User: The target is the plasmid stabilization system protein ParE from Rhodopseudomonas: MKLRFTIRAAAELDEVLSSIERQSPQGAQHIKQRLFAVIALLRQYPQAGRLTNKAGLRRVVAYPYPYQIYYRAGDAEIVIHGVRHSARRPLSRPK

The starting minibinder, which carries all substitutions, is: QKFTPKELAKWLPKQAPKIRKFVKNSLSPKEFKALLKYLLIALQDAVEEGADEKELEKELERVLKSYLKDQEEAEEEFNEEEEEDEDQ

Co-folded model of the target and the binder:
Amino acid sequence: MKLRFTIRAAAELDEVLSSIERQSPQGAQHIKQRLFAVIALLRQYPQAGRLTNKAGLRRVVAYPYPYQIYYRAGDAEIVIHGVRHSARRPLSRPK
Amino acid sequence: QKFTPKELAKWLPKQAPKIRKFVKNSLSPKEFKALLKYLLIALQDAVEEGADEKELEKELERVLKSYLKDQEEAEEEFNEEEEEDEDQ
Repeated sequence: MKLRFTIRAAAELDEVLSSIERQSPQGAQHIKQRLFAVIALLRQYPQAGRLTNKAGLRRVVAYPYPYQIYYRAGDAEIVIHGVRHSARRPLSRPK
Repeated sequence: QKFTPKELAKWLPKQAPKIRKFVKNSLSPKEFKALLKYLLIALQDAVEEGADEKELEKELERVLKSYLKDQEEAEEEFNEEEEEDEDQ
């Protein structure tokens, strides 16, 4: 199954990867490997994340790390809409 | 006894009845299969740290609790954007 990032999600991924390197330089590789392993899982098993309260939007965590991946799985592709740290303050308004 | 990755892959499907009970049979067959594959990834650290079966059962419960908590956190407002920027 094809997988792509929205422009916003790609930017969020870059920020998360940079933050991991700054905060945990010795552990960064392991954290990144877990994050990408969960993202790669979605290509074969798109229903691994739980449905959210937004239509079709699923969420999966890179357990045990506090990184969340928001995505939608269509017939032909998976679209990553967000990559967030769980301690990040949620935005209060839909756009 | 400590687990290898191959032993984990054989052990985890045998836990399916316990996992189904934990999630109260709330998952479709496709969702449940996907959860088992996710759990293989989520349990890797415990295997690498040399967990025995008791420790692996405890970690499985922790992962499953985290998995269920994700639904509660889905009520956090997530600001979506369209698949492409329309900023021009």

Where do they meet?

Model: The binder covers a nonpolar and aromatic patch around target Leu41, Val60 and Tyr63, and reaches the strands bearing target Leu57 and Tyr70. Arginines border both regions. All structures and outcomes here are predictions from modelled complexes, not measurements.

User: Do Ile41 to Glu, Ala42 to Glu, Glu48 to His and Glu73 to Asp improve affinity?

Model: No, predicted affinity drops sharply, and no reliable complex emerges. Binder Ile41 lies against target Ala37 and Leu41, and binder Ala42 against target Tyr63, so the glutamates probably force charge onto a nonpolar surface.

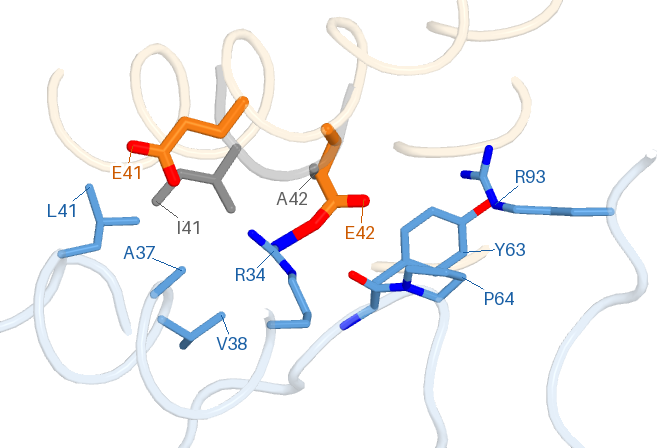
Ile41 to Glu and Ala42 to Glu, old side chains gray and new orange, with target Leu41 and Tyr63 in blue. The close-ups each come from a single predicted structure, whose polar contacts are dashed; the text goes by what most predictions agree on, which may be fewer bonds.

User: Would Glu31 to Leu, Asp45 to Ser, Asp70 to Tyr and Glu76 to Val compromise the hold?

Model: Yes, severely in the model, leaving no dependable pose. Binder Glu31 and Asp45 form salt bridges with target Arg58 and Arg34 respectively, which uncharged replacements cannot make.

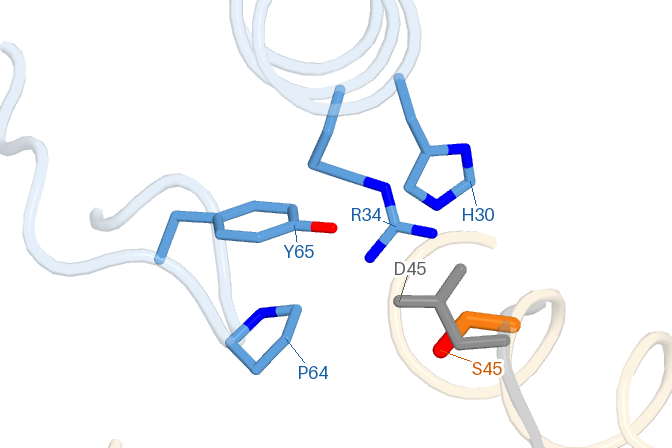
Asp45 to Ser, overlaid on the earlier pose beside target His30 and Arg34.

User: Are Glu73 to Val, Glu75 to Phe, Phe78 to Ser and Glu83 to Lys deleterious?

Model: Yes, predicted binding is far worse, with placement uncertain. Binder Phe78 nestles among target Leu57, Tyr70 and His81, a surface that small, polar serine probably cannot cover.

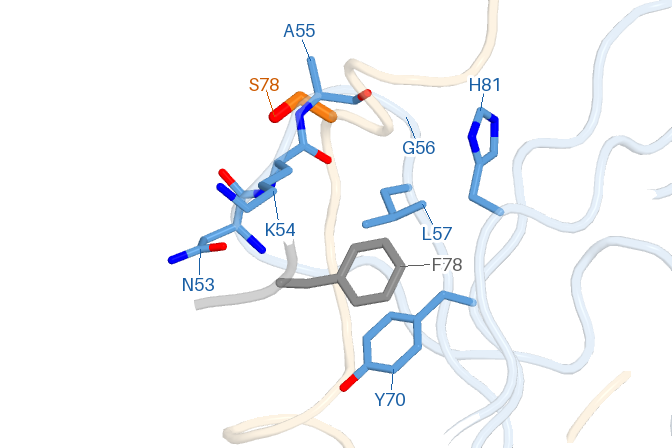
Phe78 to Ser, overlaid on the earlier pose beside target Leu57 and Tyr70.

User: Does affinity rise with Ala34 to Leu, Asp45 to Leu, Gln71 to Leu and Glu80 to Gln?

Model: No, computed affinity falls steeply, without a convincing pose. Leucine cannot reproduce the hydrogen bonds from binder Asp45 and Gln71 to target His30 and Arg50, and at position 34 it may crowd target Ala48.

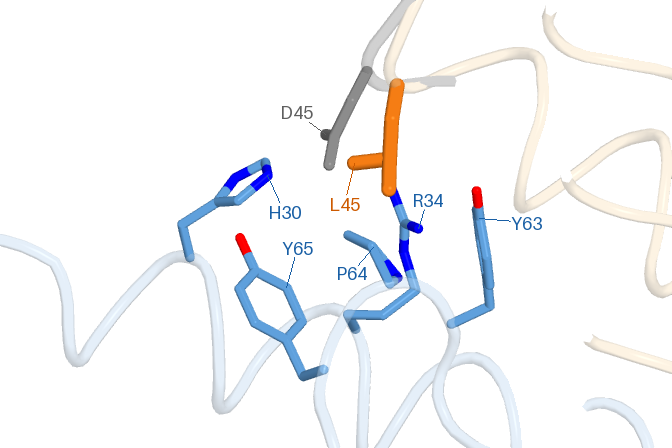
Asp45 to Leu, overlaid on the earlier pose near target His30 and Arg34.

User: Would Val63 to Ile, Tyr67 to Trp, Glu72 to Asp and Asn79 to Ile loosen the hold?

Model: Unlikely; the modelled hold tightens, making this candidate the running best. The pose shifts, and binder Trp67 in helix 3 lies over target Gly49 and Arg50, hydrogen bonding to the backbone of target Ala48. Binder Asp72 gains a salt bridge to target Arg59, binder Ile79 meets target Lys54, and binder Ile63 stays against target Tyr63. Any of these could contribute.

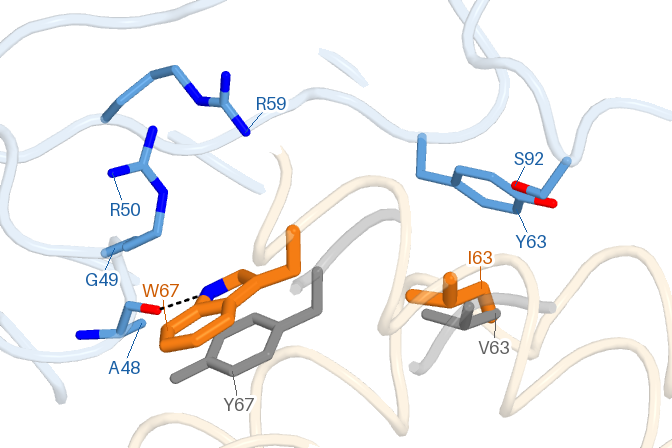
Tyr67 to Trp and Val63 to Ile, with target Ala48, Arg50 and Tyr63.

User: On that background, are Ile63 to Met, Lys69 to Asp, Asp72 to His and Glu75 to Tyr deleterious?

Model: Yes, expected binding is far weaker, with no trustworthy pose. Binder Asp72 and Glu75 both pair with target Arg59, and the latter also with target Arg50, so removing their charges is plausibly costly.

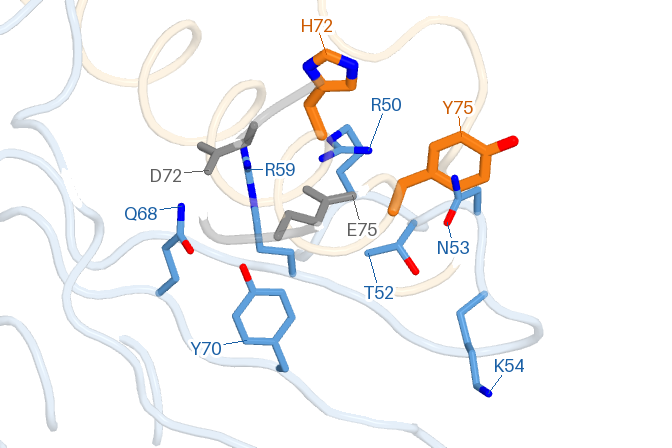
Glu75 to Tyr and Asp72 to His, overlaid on the earlier pose near target Arg50 and Arg59.

User: Do Tyr38 to Phe, Ala42 to Phe, Trp67 to Gln and Ala74 to Met improve affinity?

Model: No, predicted affinity drops. Both phenylalanines pack more widely, but binder positions 38 and 67 lose their hydrogen bonds to the target backbone at Val61 and Ala48. The added contacts apparently fail to compensate.

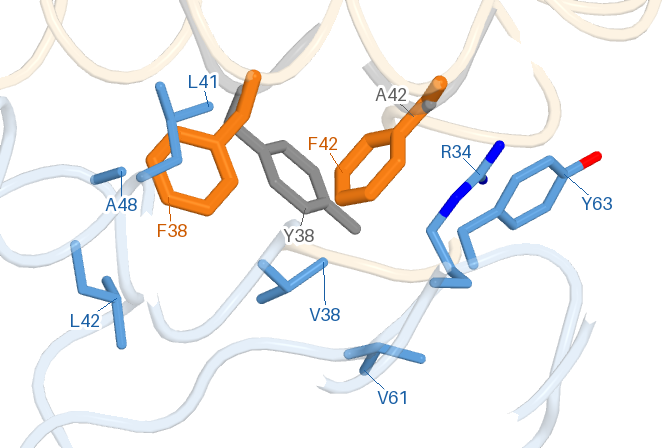
Tyr38 to Phe and Ala42 to Phe, with target Val38, Val61 and Tyr63.

User: Would Ile41 to Val, Lys69 to Arg, Ile79 to Thr and Glu86 to Phe weaken the hold?

Model: Yes, the modelled hold weakens. The pose shifts, the shorter valine loses its packing against target Leu41, and binder positions 79 and 86 both release target Lys54.

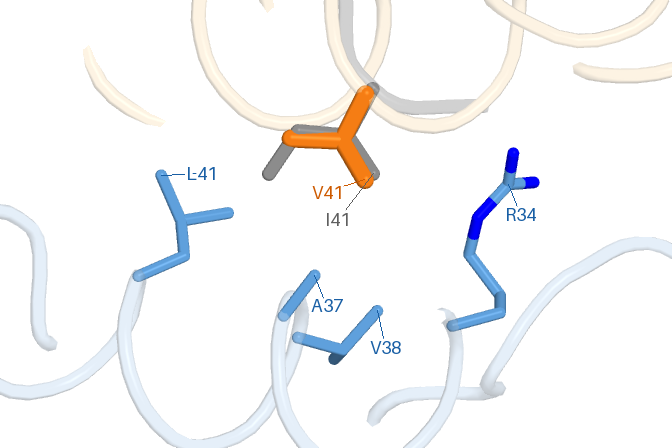
Ile41 to Val, with target Arg34 and Leu41.

User: Are Arg62 to Lys, Glu73 to Ser, Glu82 to Leu and Glu83 to Asn deleterious?

Model: No, they are predicted to be advantageous, and this becomes the running best. In helix 4, binder Leu82 trades a salt bridge with target Arg72 for packing against target Lys54 and Leu57, while binder Glu86 takes over that arginine. Binder Asn83 adds a hydrogen bond to target Lys54. The benefit may come from gaining nonpolar contact while keeping the charge paired.

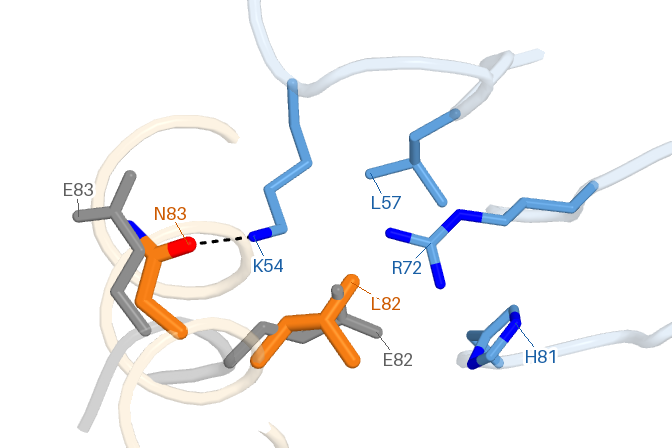
Glu82 to Leu and Glu83 to Asn, with target Lys54, Leu57 and Arg72.

User: From there, do Ser28 to His, Glu31 to Lys, Ala34 to Lys and Gln44 to Asn improve affinity?

Model: No, computed affinity plunges. The binder shifts, losing contacts with target Tyr45, Gln47 and Arg58, and its Lys31 ends up near target Arg34. Charge repulsion is a likely contributor.

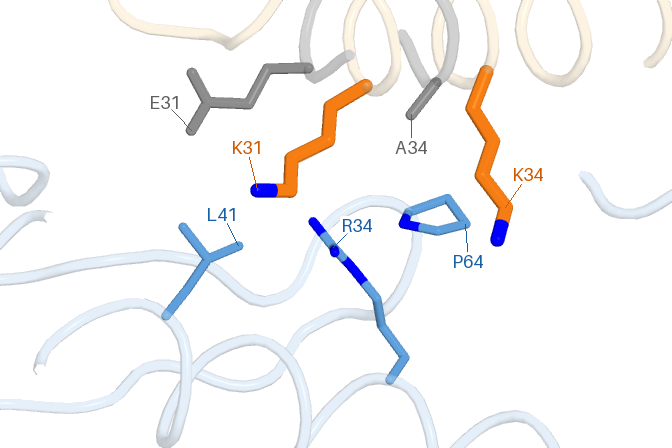
Glu31 to Lys and Ala34 to Lys near target Arg34 and Leu41, with the old binder overlaid on the new pose.

User: Would Lys33 to Tyr, Ile41 to Ala, Asp45 to Met and Glu77 to Met compromise the hold?

Model: Yes, the predicted loss is large. Alanine hardly reaches target Leu41, and the methionines forfeit salt bridges to target Arg34 and Arg89. New packing against target Pro64 and Tyr65 seems a poor exchange.

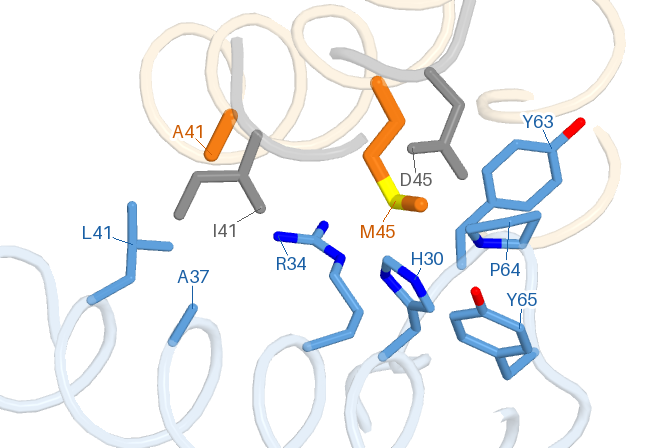
Asp45 to Met and Ile41 to Ala, with target Arg34, Leu41 and Pro64.

User: Are Ala74 to Val, Glu77 to Asp, Glu81 to Val and Asp85 to Met harmful?

Model: Yes, modelled binding is far worse. Salt bridges to target Arg89, Arg84 and Arg8 vanish together, suggesting that the acids of binder helix 4 matter collectively.

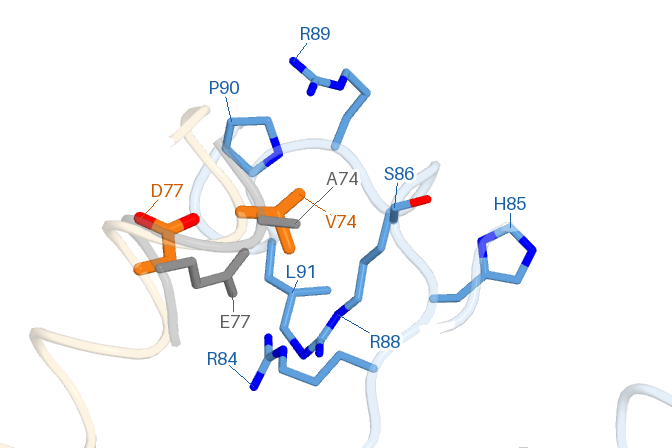
Ala74 to Val and Glu77 to Asp, with target Ser86 and Arg89.

User: Does affinity improve with Ile41 to Lys, Ala42 to Ser, Leu68 to Pro and Glu86 to Asp?

Model: No, expected affinity drops greatly, and the pose is unresolved. Lysine would bring charge between target Arg34 and Leu41, where isoleucine packs, and proline may distort binder helix 3.

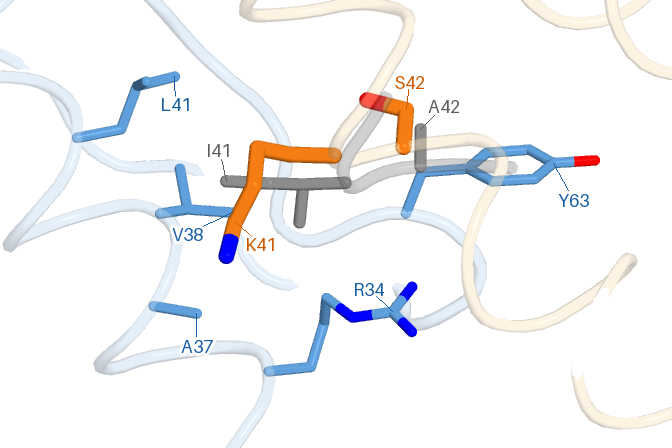
Ile41 to Lys and Ala42 to Ser, overlaid on the earlier pose near target Arg34, Leu41 and Tyr63.

User: Would Glu31 to Lys, Lys37 to Tyr, Leu68 to Tyr and Asn83 to Ser loosen the hold?

Model: Yes, the computed hold loosens. Binder Lys31 still touches target Gln47, but the salt bridge with target Arg58 becomes a meeting of like charges, which is probably unfavorable.

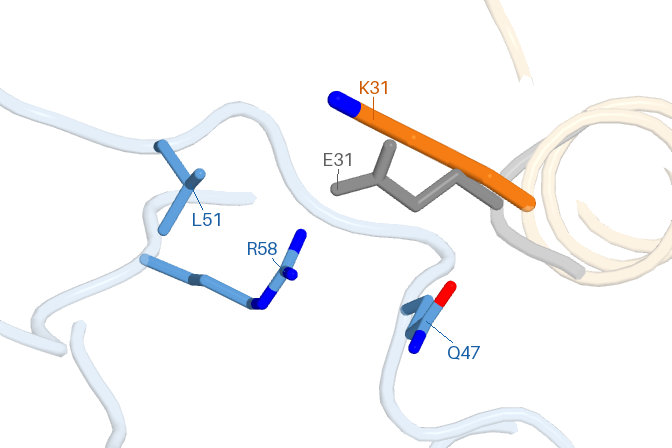
Glu31 to Lys, with target Gln47 and Arg58.

User: Are Lys30 to Ser, Ala34 to Tyr, Lys37 to Phe and Asp45 to His deleterious?

Model: Yes, predicted binding weakens. The pose shifts, perhaps to accommodate tyrosine where alanine fits against target Ala48. Binder Glu31 loses target Gln47 and Arg58, and binder His45 lacks the bridge to target Arg34.

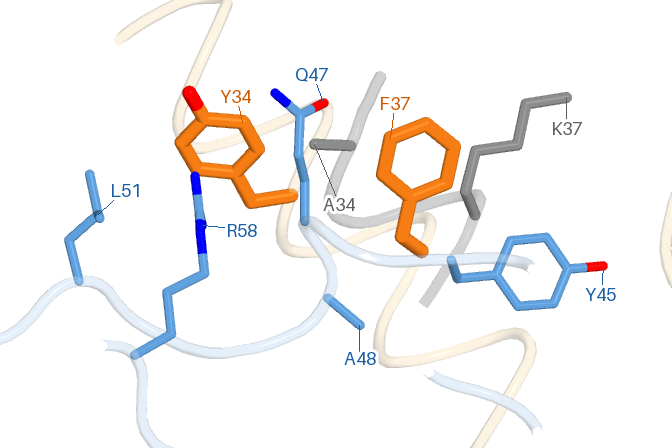
Ala34 to Tyr and Lys37 to Phe near target Tyr45 and Gln47, with the old binder overlaid on the new pose.

User: Do Ile41 to Val, Ala74 to Val, Glu77 to Leu and Phe78 to Leu raise affinity?

Model: No, modelled affinity falls sharply. In a shifted pose, binder Leu78 retains only target Arg84 of the ring's partners, and binder Val41 merely grazes its patch. Being nonpolar is apparently not enough at these positions.

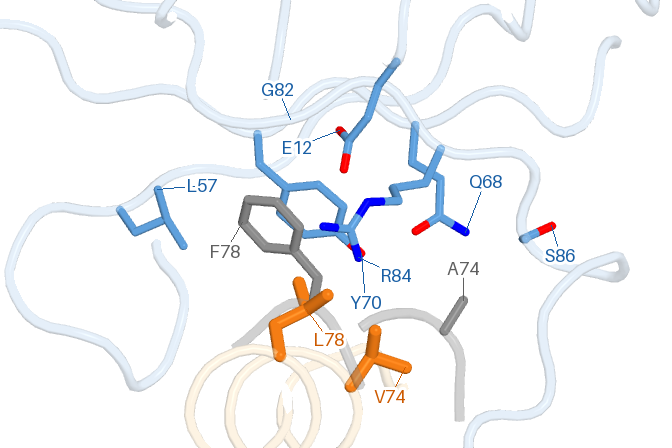
Phe78 to Leu and Ala74 to Val, with target Leu57, Tyr70 and Arg84.

User: Would Lys30 to Gly, Ser66 to Leu, Phe78 to Trp and Glu86 to Asp compromise the hold?

Model: Yes, a weaker hold is expected. Tryptophan loses target Leu57 and His81, perhaps through excess bulk, while the shorter binder Asp86 no longer reaches target Lys54 or Arg72.

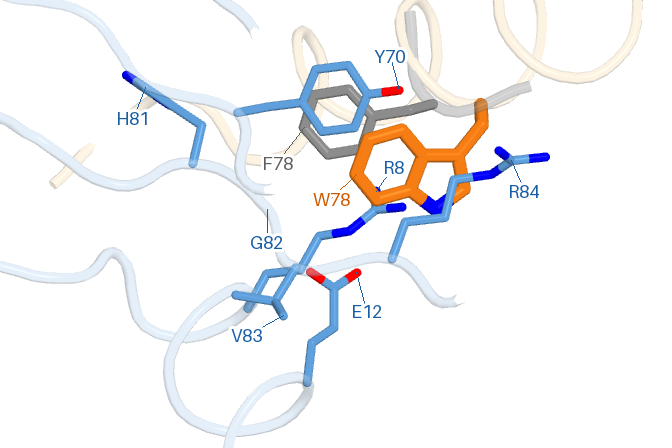
Phe78 to Trp, with target Tyr70, His81 and Arg84.

User: Are Glu31 to Met, Asp72 to Lys, Asn83 to Thr and Glu86 to Asp deleterious?

Model: Yes, predicted binding is much worse, with no reliable placement. Methionine cannot form the salt bridge with target Arg58, and lysine may be repelled by target Arg59.

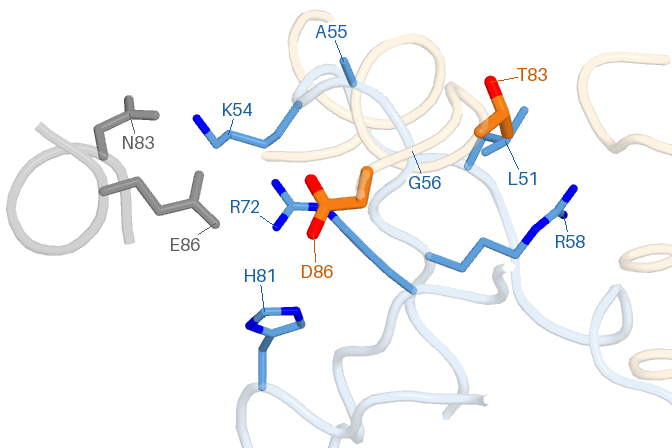
Glu86 to Asp and Asn83 to Thr, overlaid on the earlier pose near target Lys54 and Arg72.

User: Do Glu59 to Val, Lys62 to Leu, Gln71 to Asp and Glu77 to Asp improve affinity?

Model: No, computed affinity is about steady, so the running best stays. Binder position 59 loses its hydrogen bond to target Tyr63, and position 77 its bridge to target Arg89. The contacts do not explain why this costs so little.

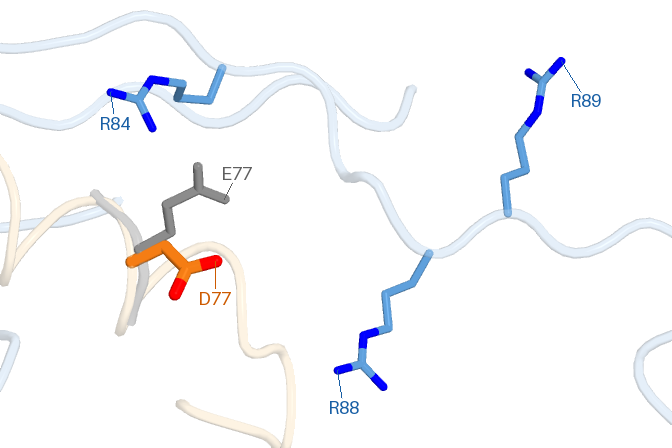
Glu77 to Asp, with target Arg88 and Arg89.

User: Which candidate is best overall?

Model: The one carrying Val63 to Ile, Tyr67 to Trp, Glu72 to Asp and Asn79 to Ile, plus Arg62 to Lys, Glu73 to Ser, Glu82 to Leu and Glu83 to Asn. Its interface is confidently modelled, and its predicted binding is far better than at the start: QKFTPKELAKWLPKQAPKIRKFVKNSLSPKEFKALLKYLLIALQDAVEEGADEKELEKELEKILKSWLKDQDSAEEEFIEELNEDEDQ

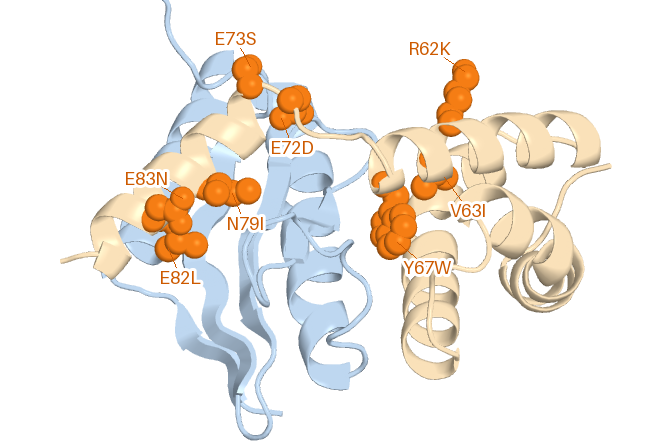
The final complex, with target pale blue, binder pale orange and substituted side chains as orange spheres.

User: What does this target want from a binder?

Model: The predictions favor closely fitted nonpolar side chains flanked by acids, though grouped substitutions leave individual roles inferred. On the binder, that means small alanines at 34 and 42, isoleucine at 41, phenylalanine at 78, and nonpolar residues at 63, 79 and 82. Binder Tyr38 and Trp67 supply rings that both pack and hydrogen bond to the target backbone.

Acids at binder positions 31, 45, 72, 75, 81, 85 and 86 suit the basic surroundings, with glutamate's reach preferred at 86. The predictions disfavor neutralizing or reversing those charges, adding bulk at 34, shrinking or charging 41, and resizing 78.